# Shaping a minibinder against a flavodoxin domain

The target is a flavodoxin domain-containing protein from Lactococcus lactis, and the binder is a 64-residue miniprotein. All structures and binding outcomes here are computed; none is measured in the lab.

Target sequence: MRTLIAYAGKTGNTAKCARKLAIHLNQVTLVDLNAEVVNPKDFDAVIVASPVYSHKFERSVGSFLKKYQEILQTKPFAAFVTMVEYDSFTKVIKKEIAEPLRKKAVAIANFGGEVNNSTPFN

Starting binder: MRRRFIFNLRLPVRTDDGIRVLARALRLYRDGRSPEDIARYIERQRREIAREIVRRGEEDYRRR

A model of the two together, with the target as the first chain:
């Protein structure tokens, strides 16, 4: 099963989570939507991932969801966010992922913000 | 009535448990498990992860 993980952010926590998730799955293609264009029709399953700031997905992720909403509804779909404002999770998901797609999702998760008590640098 | 798959982790979360749960949910879906079975699995795991986060926080506070 060919799986697309389409995320935003090259070096951030979302990218790190996407890479970790890919290790647990087979036949994964990782795409940073800020850097590359991808058509989800070429994949059997799709995962989207975004950080959330000011209650919004990254623009590239939001645009991807809007552009491909119909195709995504025909495939296994999952999503995750990396957001620190946990109480807003459901509101953000309802706003940013259209109801037909949201209802079909296998899972929608918040992996939280990165906290590292021993931060090596920046 | 359909269940929604919502998975929310609190800070401070190392996301390894959440990633494992999401990966397992996707594998269960690939293997033909029903949406209801997958939802029950996710909810059980969410509760266990949330309990662990709260328990760890309380222990860290007491030890300071």
């Amino acid at each position: 099963m060919r799986t697309l993980i389409a995320y935003a952010g090259k070096t951030g926590n979302t990218a790190k989570c996407a890479r970790k998730l890919a290790i647990h799955l087979n036949q994964v293609t990782l795409v940073d939507l800020n850097a590359e264009v991808v058509n989800p029709k070429d994949f059997d399953a799709v995962i989207v991932a975004s950080p959330v700031y000011s209650h919004k997905f990254e623009r590239s992720v939001g645009s991807f969801l809007k552009k491909y909403q119909e195709i995504l509804q025909t495939k296994p779909f999952a999503a995750f966010v990396t957001m620190v404002e946990y109480d807003s999770f459901t509101k953000v998901i309802k706003k940013e992922i259209a109801e037909p797609l949201r209802k079909k999702a296998v899972a929608i998760a918040n992996f939280g913000g990165e906290v590292n008590n021993s931060t090596p640098f920046n | 009535m359909r269940r929604r798959f919502i998975f929310n982790l609190r800070l401070p979360v190392r996301t390894d448990d959440g990633i494992r749960v999401l990966a397992r949910a996707l594998r269960l879906y690939r293997d033909g498990r029903s949406p209801e079975d997958i939802a029950r699995y996710i909810e059980r795991q969410r509760r266990e992860i949330a309990r662990e986060i709260v328990r760890r926080g309380e222990e860290d506070y007491r030890r300071r």

The starting binder touches the target with two elements. Its N-terminal loop runs along the target's strand from A107 to N110, making backbone hydrogen bonds through F5 and F7. Its first helix lays I19, L22 and L26 on a largely hydrophobic surface that includes the target's L21, L25, I47, F80 and F111. Each design is made from, and compared with, the best so far, called the incumbent.

## Design 1: F7→R and L9→F

When F7→R and L9→F are introduced into the binder's loop, predicted binding is essentially unchanged. R7 keeps the backbone hydrogen bond to target I108 but loses the one to N110, along with the packing on A109. F9 takes over that packing, which may offset the losses. The incumbent stays.

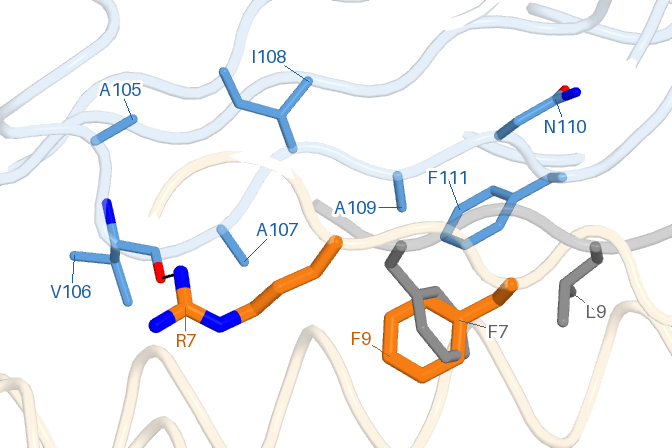
F7→R and L9→F beside target A105 to F111, with old side chains in gray, new ones in orange and target residues in blue. Here and below, any dashes link polar atoms that lie close in one sampled model; some don't hold up in repeat predictions, and the text doesn't count them.

## Design 2: F5→V

The computed outcome of F5→V is no real change in binding. F5 packs on target A105, V106 and A107 and bonds to the backbone of I108, whereas valine makes no steady contact. The phenylalanine's contacts therefore seem dispensable. The substitution is not kept.

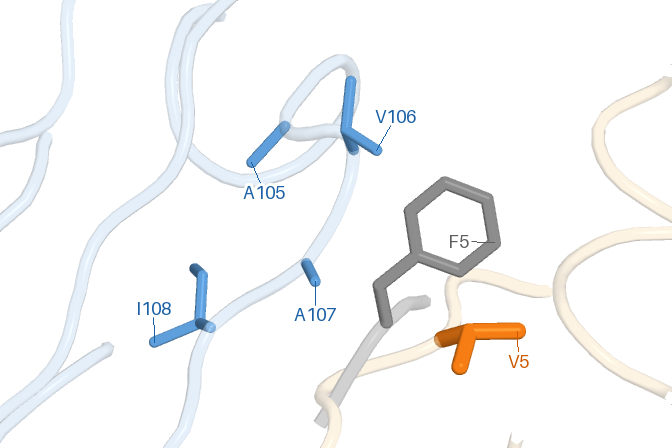
F5→V beside target A105 to I108.

## Design 3: D16→E and A23→V

Two changes are made to the first helix, D16→E and A23→V, and predicted binding declines. In the incumbent, D16 forms a salt bridge with target K20, and A23 packs on target H24. The variant has no reliable pose, so we cannot tell whether the longer acid or the branched valine is responsible. Both are dropped.

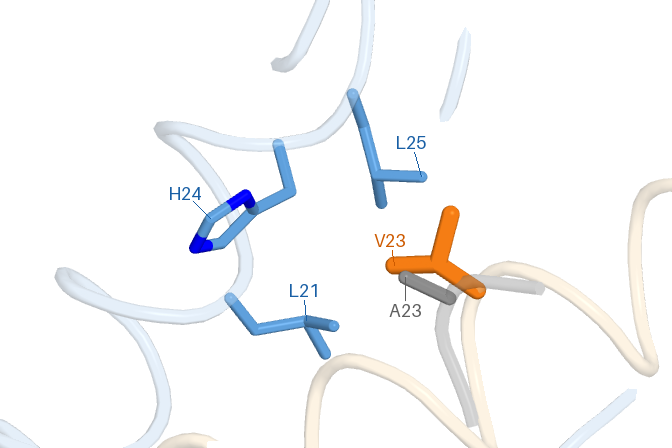
A23→V near target L21, H24 and L25.

## Design 4: A25→N

If you make A25→N, predicted binding goes down. The binder's A25 only grazes target V106, and the variant cannot be placed with confidence. Asparagine is polar and favors helices less than alanine, and either property might matter here. Alanine stays.

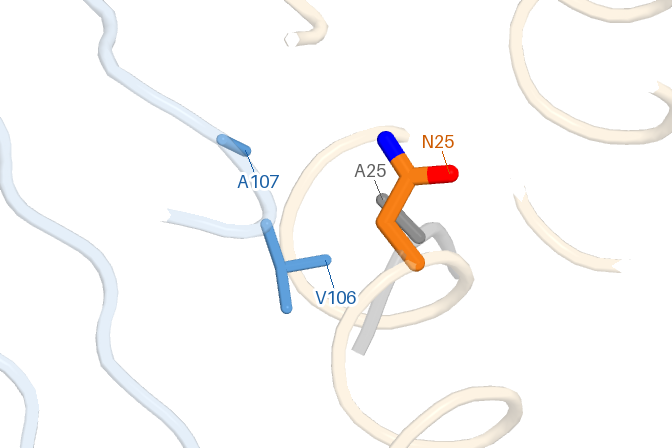
A25→N near target V106 and A107.

## Design 5: I6→V

The I6→V variant keeps about the same predicted affinity. Isoleucine packs on target F89, while the shorter valine finds no steady partner. The pose shifts and F5 loses its bond to target I108, so the contacts do not explain why binding holds. The incumbent stays.

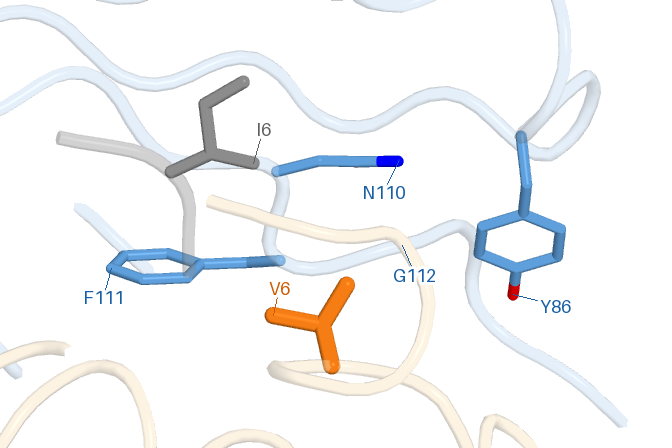
I6→V near target Y86 and N110 to G112, with the old binder laid onto the new pose.

## Design 6: L26→G

The prediction is that L26→G greatly weakens the interface. The binder's L26 packs against target L25, I47 and V106, and without it no trustworthy pose emerges. Glycine removes the side chain and makes the helix more flexible, so it probably costs both packing and stability. Leucine stays.

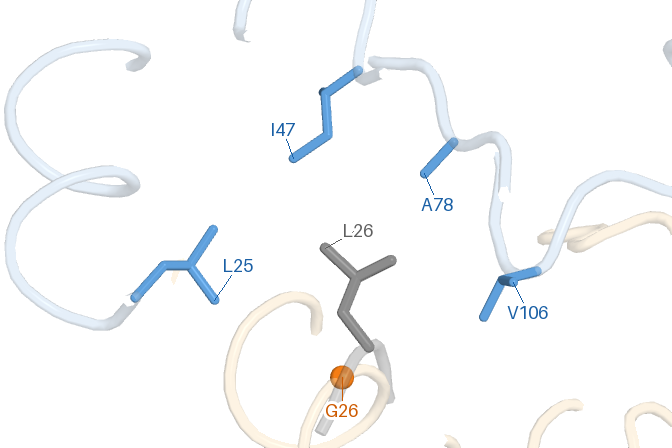
L26→G near target L25, I47, A78 and V106, with the variant laid onto the earlier pose.

## Design 7: N8→L

With N8→L introduced, predicted binding is left much as it was. Leucine still packs on target F89 but cannot make asparagine's hydrogen bond to the backbone of Y86. That bond appears to be expendable in this setting. The incumbent stays.

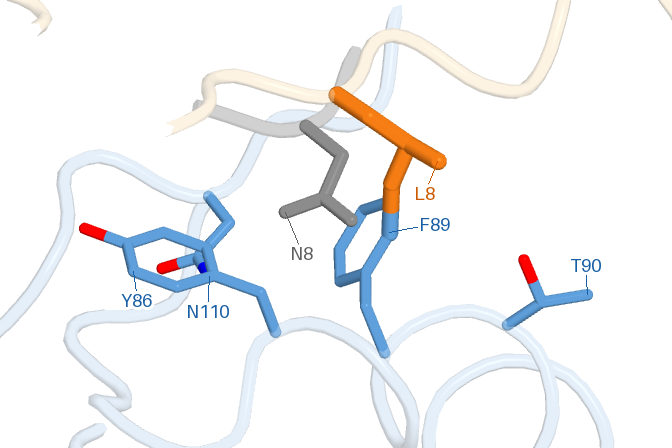
N8→L among target Y86, F89, T90 and N110.

## Design 8: N8→Q and T15→A

The outcome of N8→Q and T15→A is a gain in predicted binding. The pose shifts, and Q8 leaves target Y86 and F89 to brush I93, R102 and I108. A15, like the threonine, scarcely reaches target C17 and F111.

Elsewhere in the loop, L9 now bonds to the backbone of target I108 and packs on A109, R10 packs on F89, and F5 lets go. The rearranged loop may account for the gain, though neither substitution can be credited alone. This design becomes the incumbent.

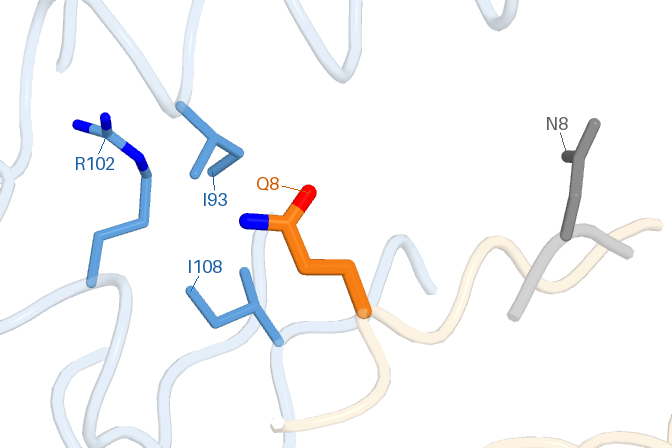
N8→Q near target I93, R102 and I108, with the old binder laid onto the new pose.

## Design 9: R4→Q and L11→N

The loop receives R4→Q and L11→N, and the computed result is no real change. Both old residues touch the target only lightly, whereas Q4 packs on target R102 and N11 on Y86. The pose shifts again, restoring F5's strand contacts at the expense of the new ones made by L9 and R10. The two arrangements seem comparable, and the incumbent stays.

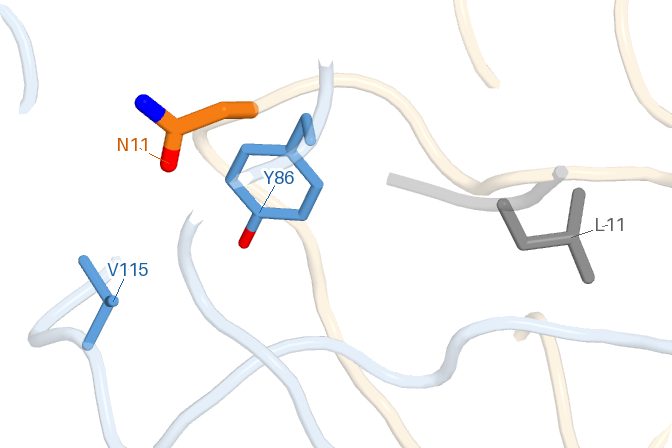
L11→N near target Y86 and V115, with the old binder laid onto the new pose.

## Design 10: F7→L and L11→R

Make F7→L and L11→R, and predicted binding stays put. In this incumbent, F7 only skims the target's strand, and L7 likewise just brushes I108. Position 11 goes from faint contact to no steady contact. With both positions so loosely engaged, there may be little to gain or lose. Neither substitution is kept.

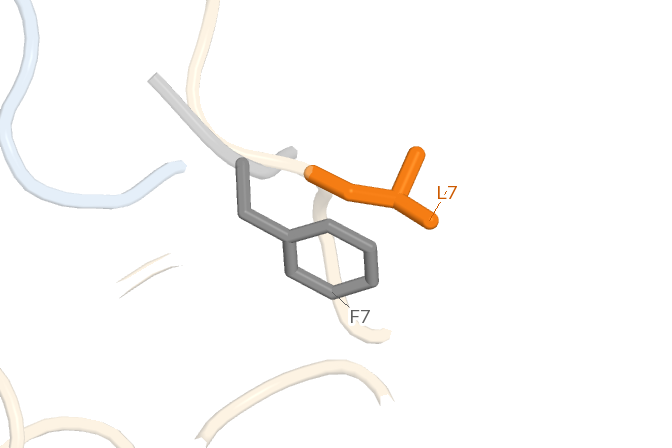
F7→L, with no target residue close enough to be drawn.

## Design 11: F5→K

The F5→K variant gains predicted affinity. The incumbent's F5 has no steady contact, but K5 hydrogen-bonds to the backbone of target K103 and A105, packs on A105 and V106, and pairs its own backbone with I108. Q8 also picks up a bond to target Y86, while L9 loses its bond to I108.

Target K103 lies at the end of a helix, where exposed carbonyls can welcome a positively charged amine. Lysine plausibly anchors the loop there in a way that neither phenylalanine nor valine can. This is the new incumbent.

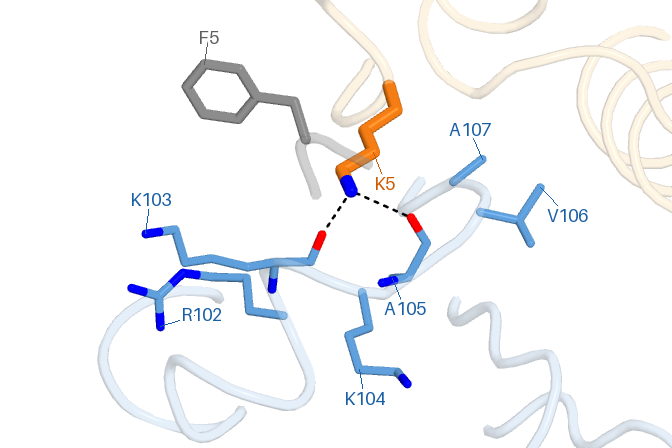
F5→K beside target R102 to A107, with the old binder laid onto the new pose.

## Design 12: G18→M

G18→M is predicted to weaken the interface. Methionine packs on target F111, which glycine hardly reaches, but the binder's L22 loses its packing on target L21. This particular side chain may nudge the helix out of its seat, costing more than it adds. It is dropped.

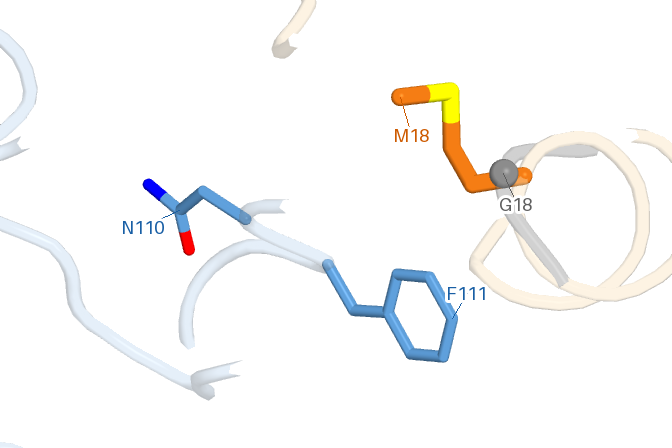
G18→M near target N110 and F111.

## Design 13: L11→Y and I19→Y

When L11→Y and I19→Y are introduced, predicted binding is weakened. Y11 makes no steady contact, and Y19 meets the same target residues as isoleucine: C17, K20, L21 and F111. Despite some gains elsewhere, D16 loses its salt bridge and L22 loses target F80. The bulky ring at 19 may displace the helix, although its effect is not isolated. Both are discarded.

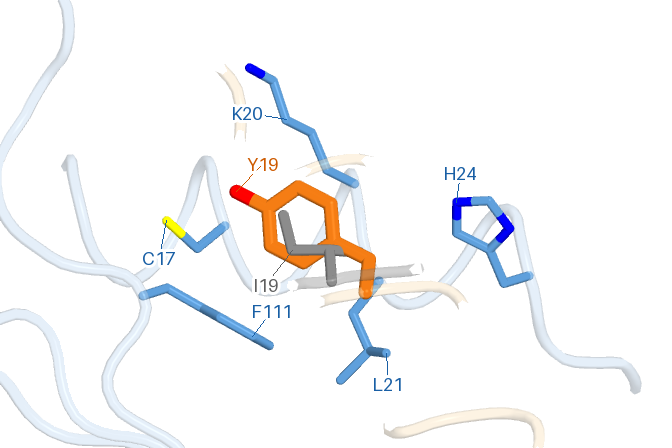
I19→Y among target C17, K20, L21, H24 and F111.

## Design 14: P12→H and A23→L

The outcome of P12→H and A23→L is a large loss of predicted binding. Both residues gain contacts: H12 packs on target Y86 and N122, and L23 reaches beyond H24 to L21 and L25. However, the loop's K5, I6 and Q8 lose contacts with target K103, I108 and Y86, respectively. Crowding at 23 or the loss of proline's rigidity could be the cause. The incumbent stays.

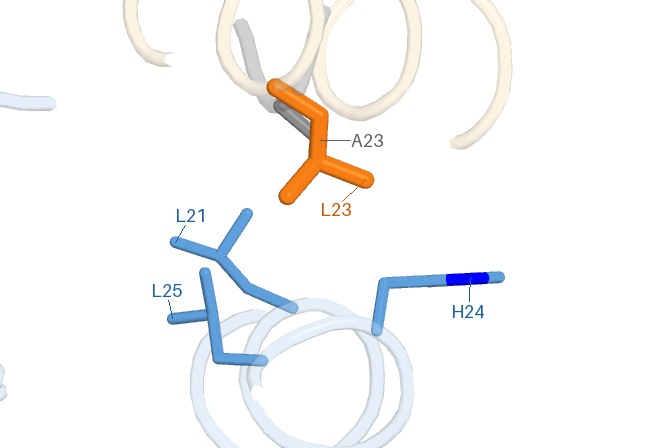
A23→L against target L21, H24 and L25.

## Design 15: I6→L and I19→S

The binder receives I6→L and I19→S, and predicted binding declines sharply. L6 keeps target I108 but loses F89 and R102. S19 bonds to the backbone of target L21 but no longer covers C17 or F111. The salt bridges from R10 to target D87 and from D16 to target K20 also disappear. Lost hydrophobic packing at one or both positions is a likely cause, and neither substitution is kept.

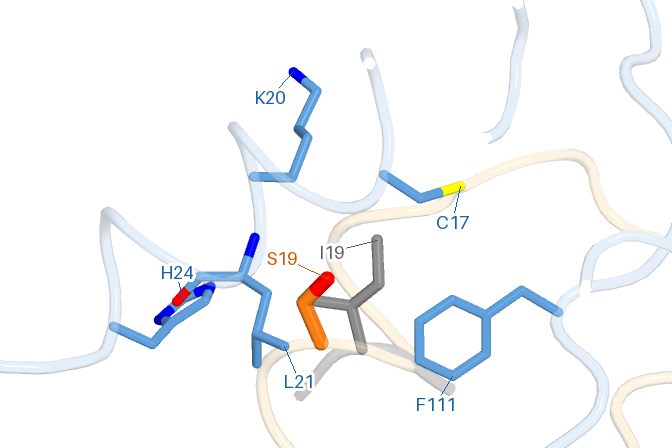
I19→S among target C17, K20, L21, H24 and F111.

## Design 16: G18→L and L22→F

If you make G18→L and L22→F, predicted binding goes up. L18 packs on target F111, which glycine only grazes. F22 retains leucine's partners, target L21, F80 and F111, and extends to I47, A78, A79, A107 and A109.

The target's small alanines appear to leave a hollow that the ring fills better than leucine. That makes F22 an appealing explanation, but the substitutions are only tested together. Both enter the incumbent.

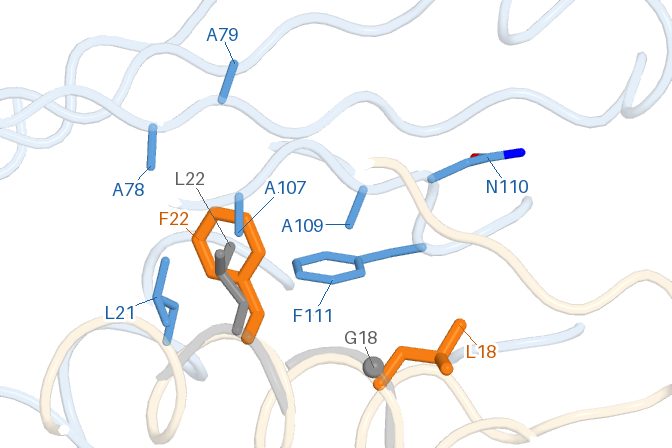
L22→F and G18→L near target L21, A78, A79, A107 and A109 to F111.

## Design 17: F7→L

The F7→L variant gains predicted affinity. Both residues make backbone bonds to target I108 and N110 and pack on A109, so the contacts do not explain the gain. Perhaps leucine fits more easily now that F22 also lies on A109.

In design 10, the same substitution came with L11→R in a loosely engaged loop and made little difference, which suggests that context matters. This time it is kept.

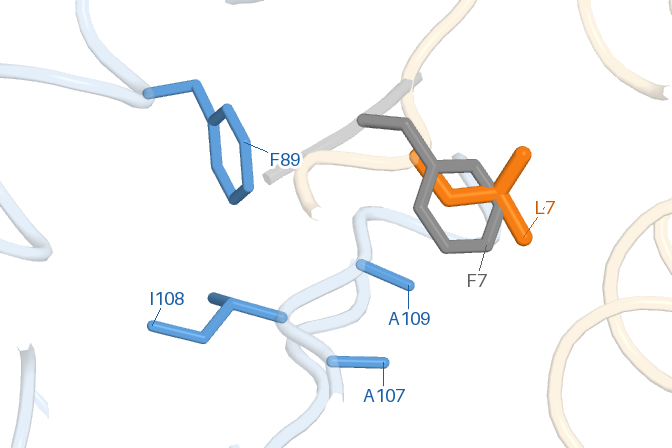
F7→L near target F89 and A107 to A109.

## Design 18: P35→L

P35→L, in the binder's second helix, is predicted to leave the interface about as strong as before. Proline has no steady contact, while leucine packs on target K104 and V106, and the binder's I42 reaches target A107. These additions may be too peripheral to matter. The incumbent stays.

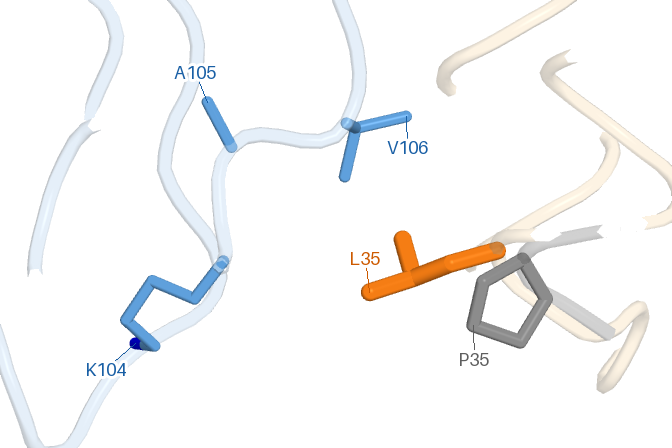
P35→L beside target K104, A105 and V106.

## The final design

Design 17 is the best overall, carrying F5→K, F7→L, N8→Q, T15→A, G18→L and L22→F. It is predicted to bind far better than the start, with a confidently modelled interface.

Final binder: MRRRKILQLRLPVRADDLIRVFARALRLYRDGRSPEDIARYIERQRREIAREIVRRGEEDYRRR

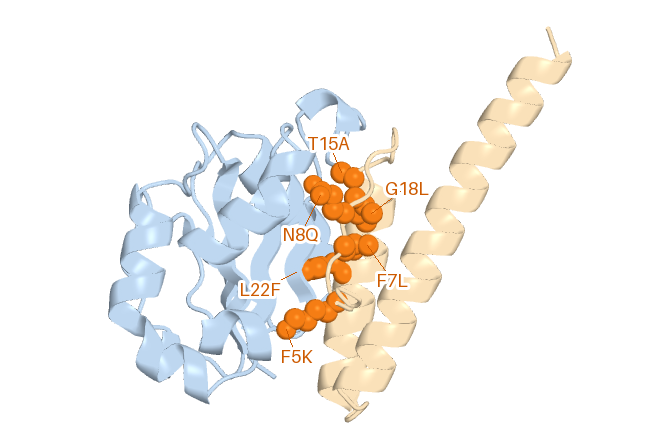
The final complex, with the target in pale blue, the binder in pale orange and side chains that differ from the start as orange spheres.

## What this target wants from a binder

The predictions favor a helix with a well-fitted hydrophobic face. Binder I19 covers target C17, L21 and F111, with L18 also on F111. An aromatic ring at 22 reaches target A78, F80, A107 and A109, and L26 rests on target L25, I47 and V106. D16 adds a salt bridge to target K20.

They also favor a loop fastened along the target's strand. Lysine at 5 bonds to the backbone of target R102, K103 and A105, while leucine at 7 pairs its backbone with I108 and N110. I6 packs on target F89, Q8 bonds to Y86 and N110, and R10 pairs with D87.

The predictions argue most clearly against glycine at 26, and also against asparagine at 25 and methionine at 18. Enlarging A23 or replacing I19 with tyrosine or serine looks unfavorable too, though that evidence comes only from paired substitutions. Extra contacts alone do not ensure better predicted binding, so check what each new side chain displaces.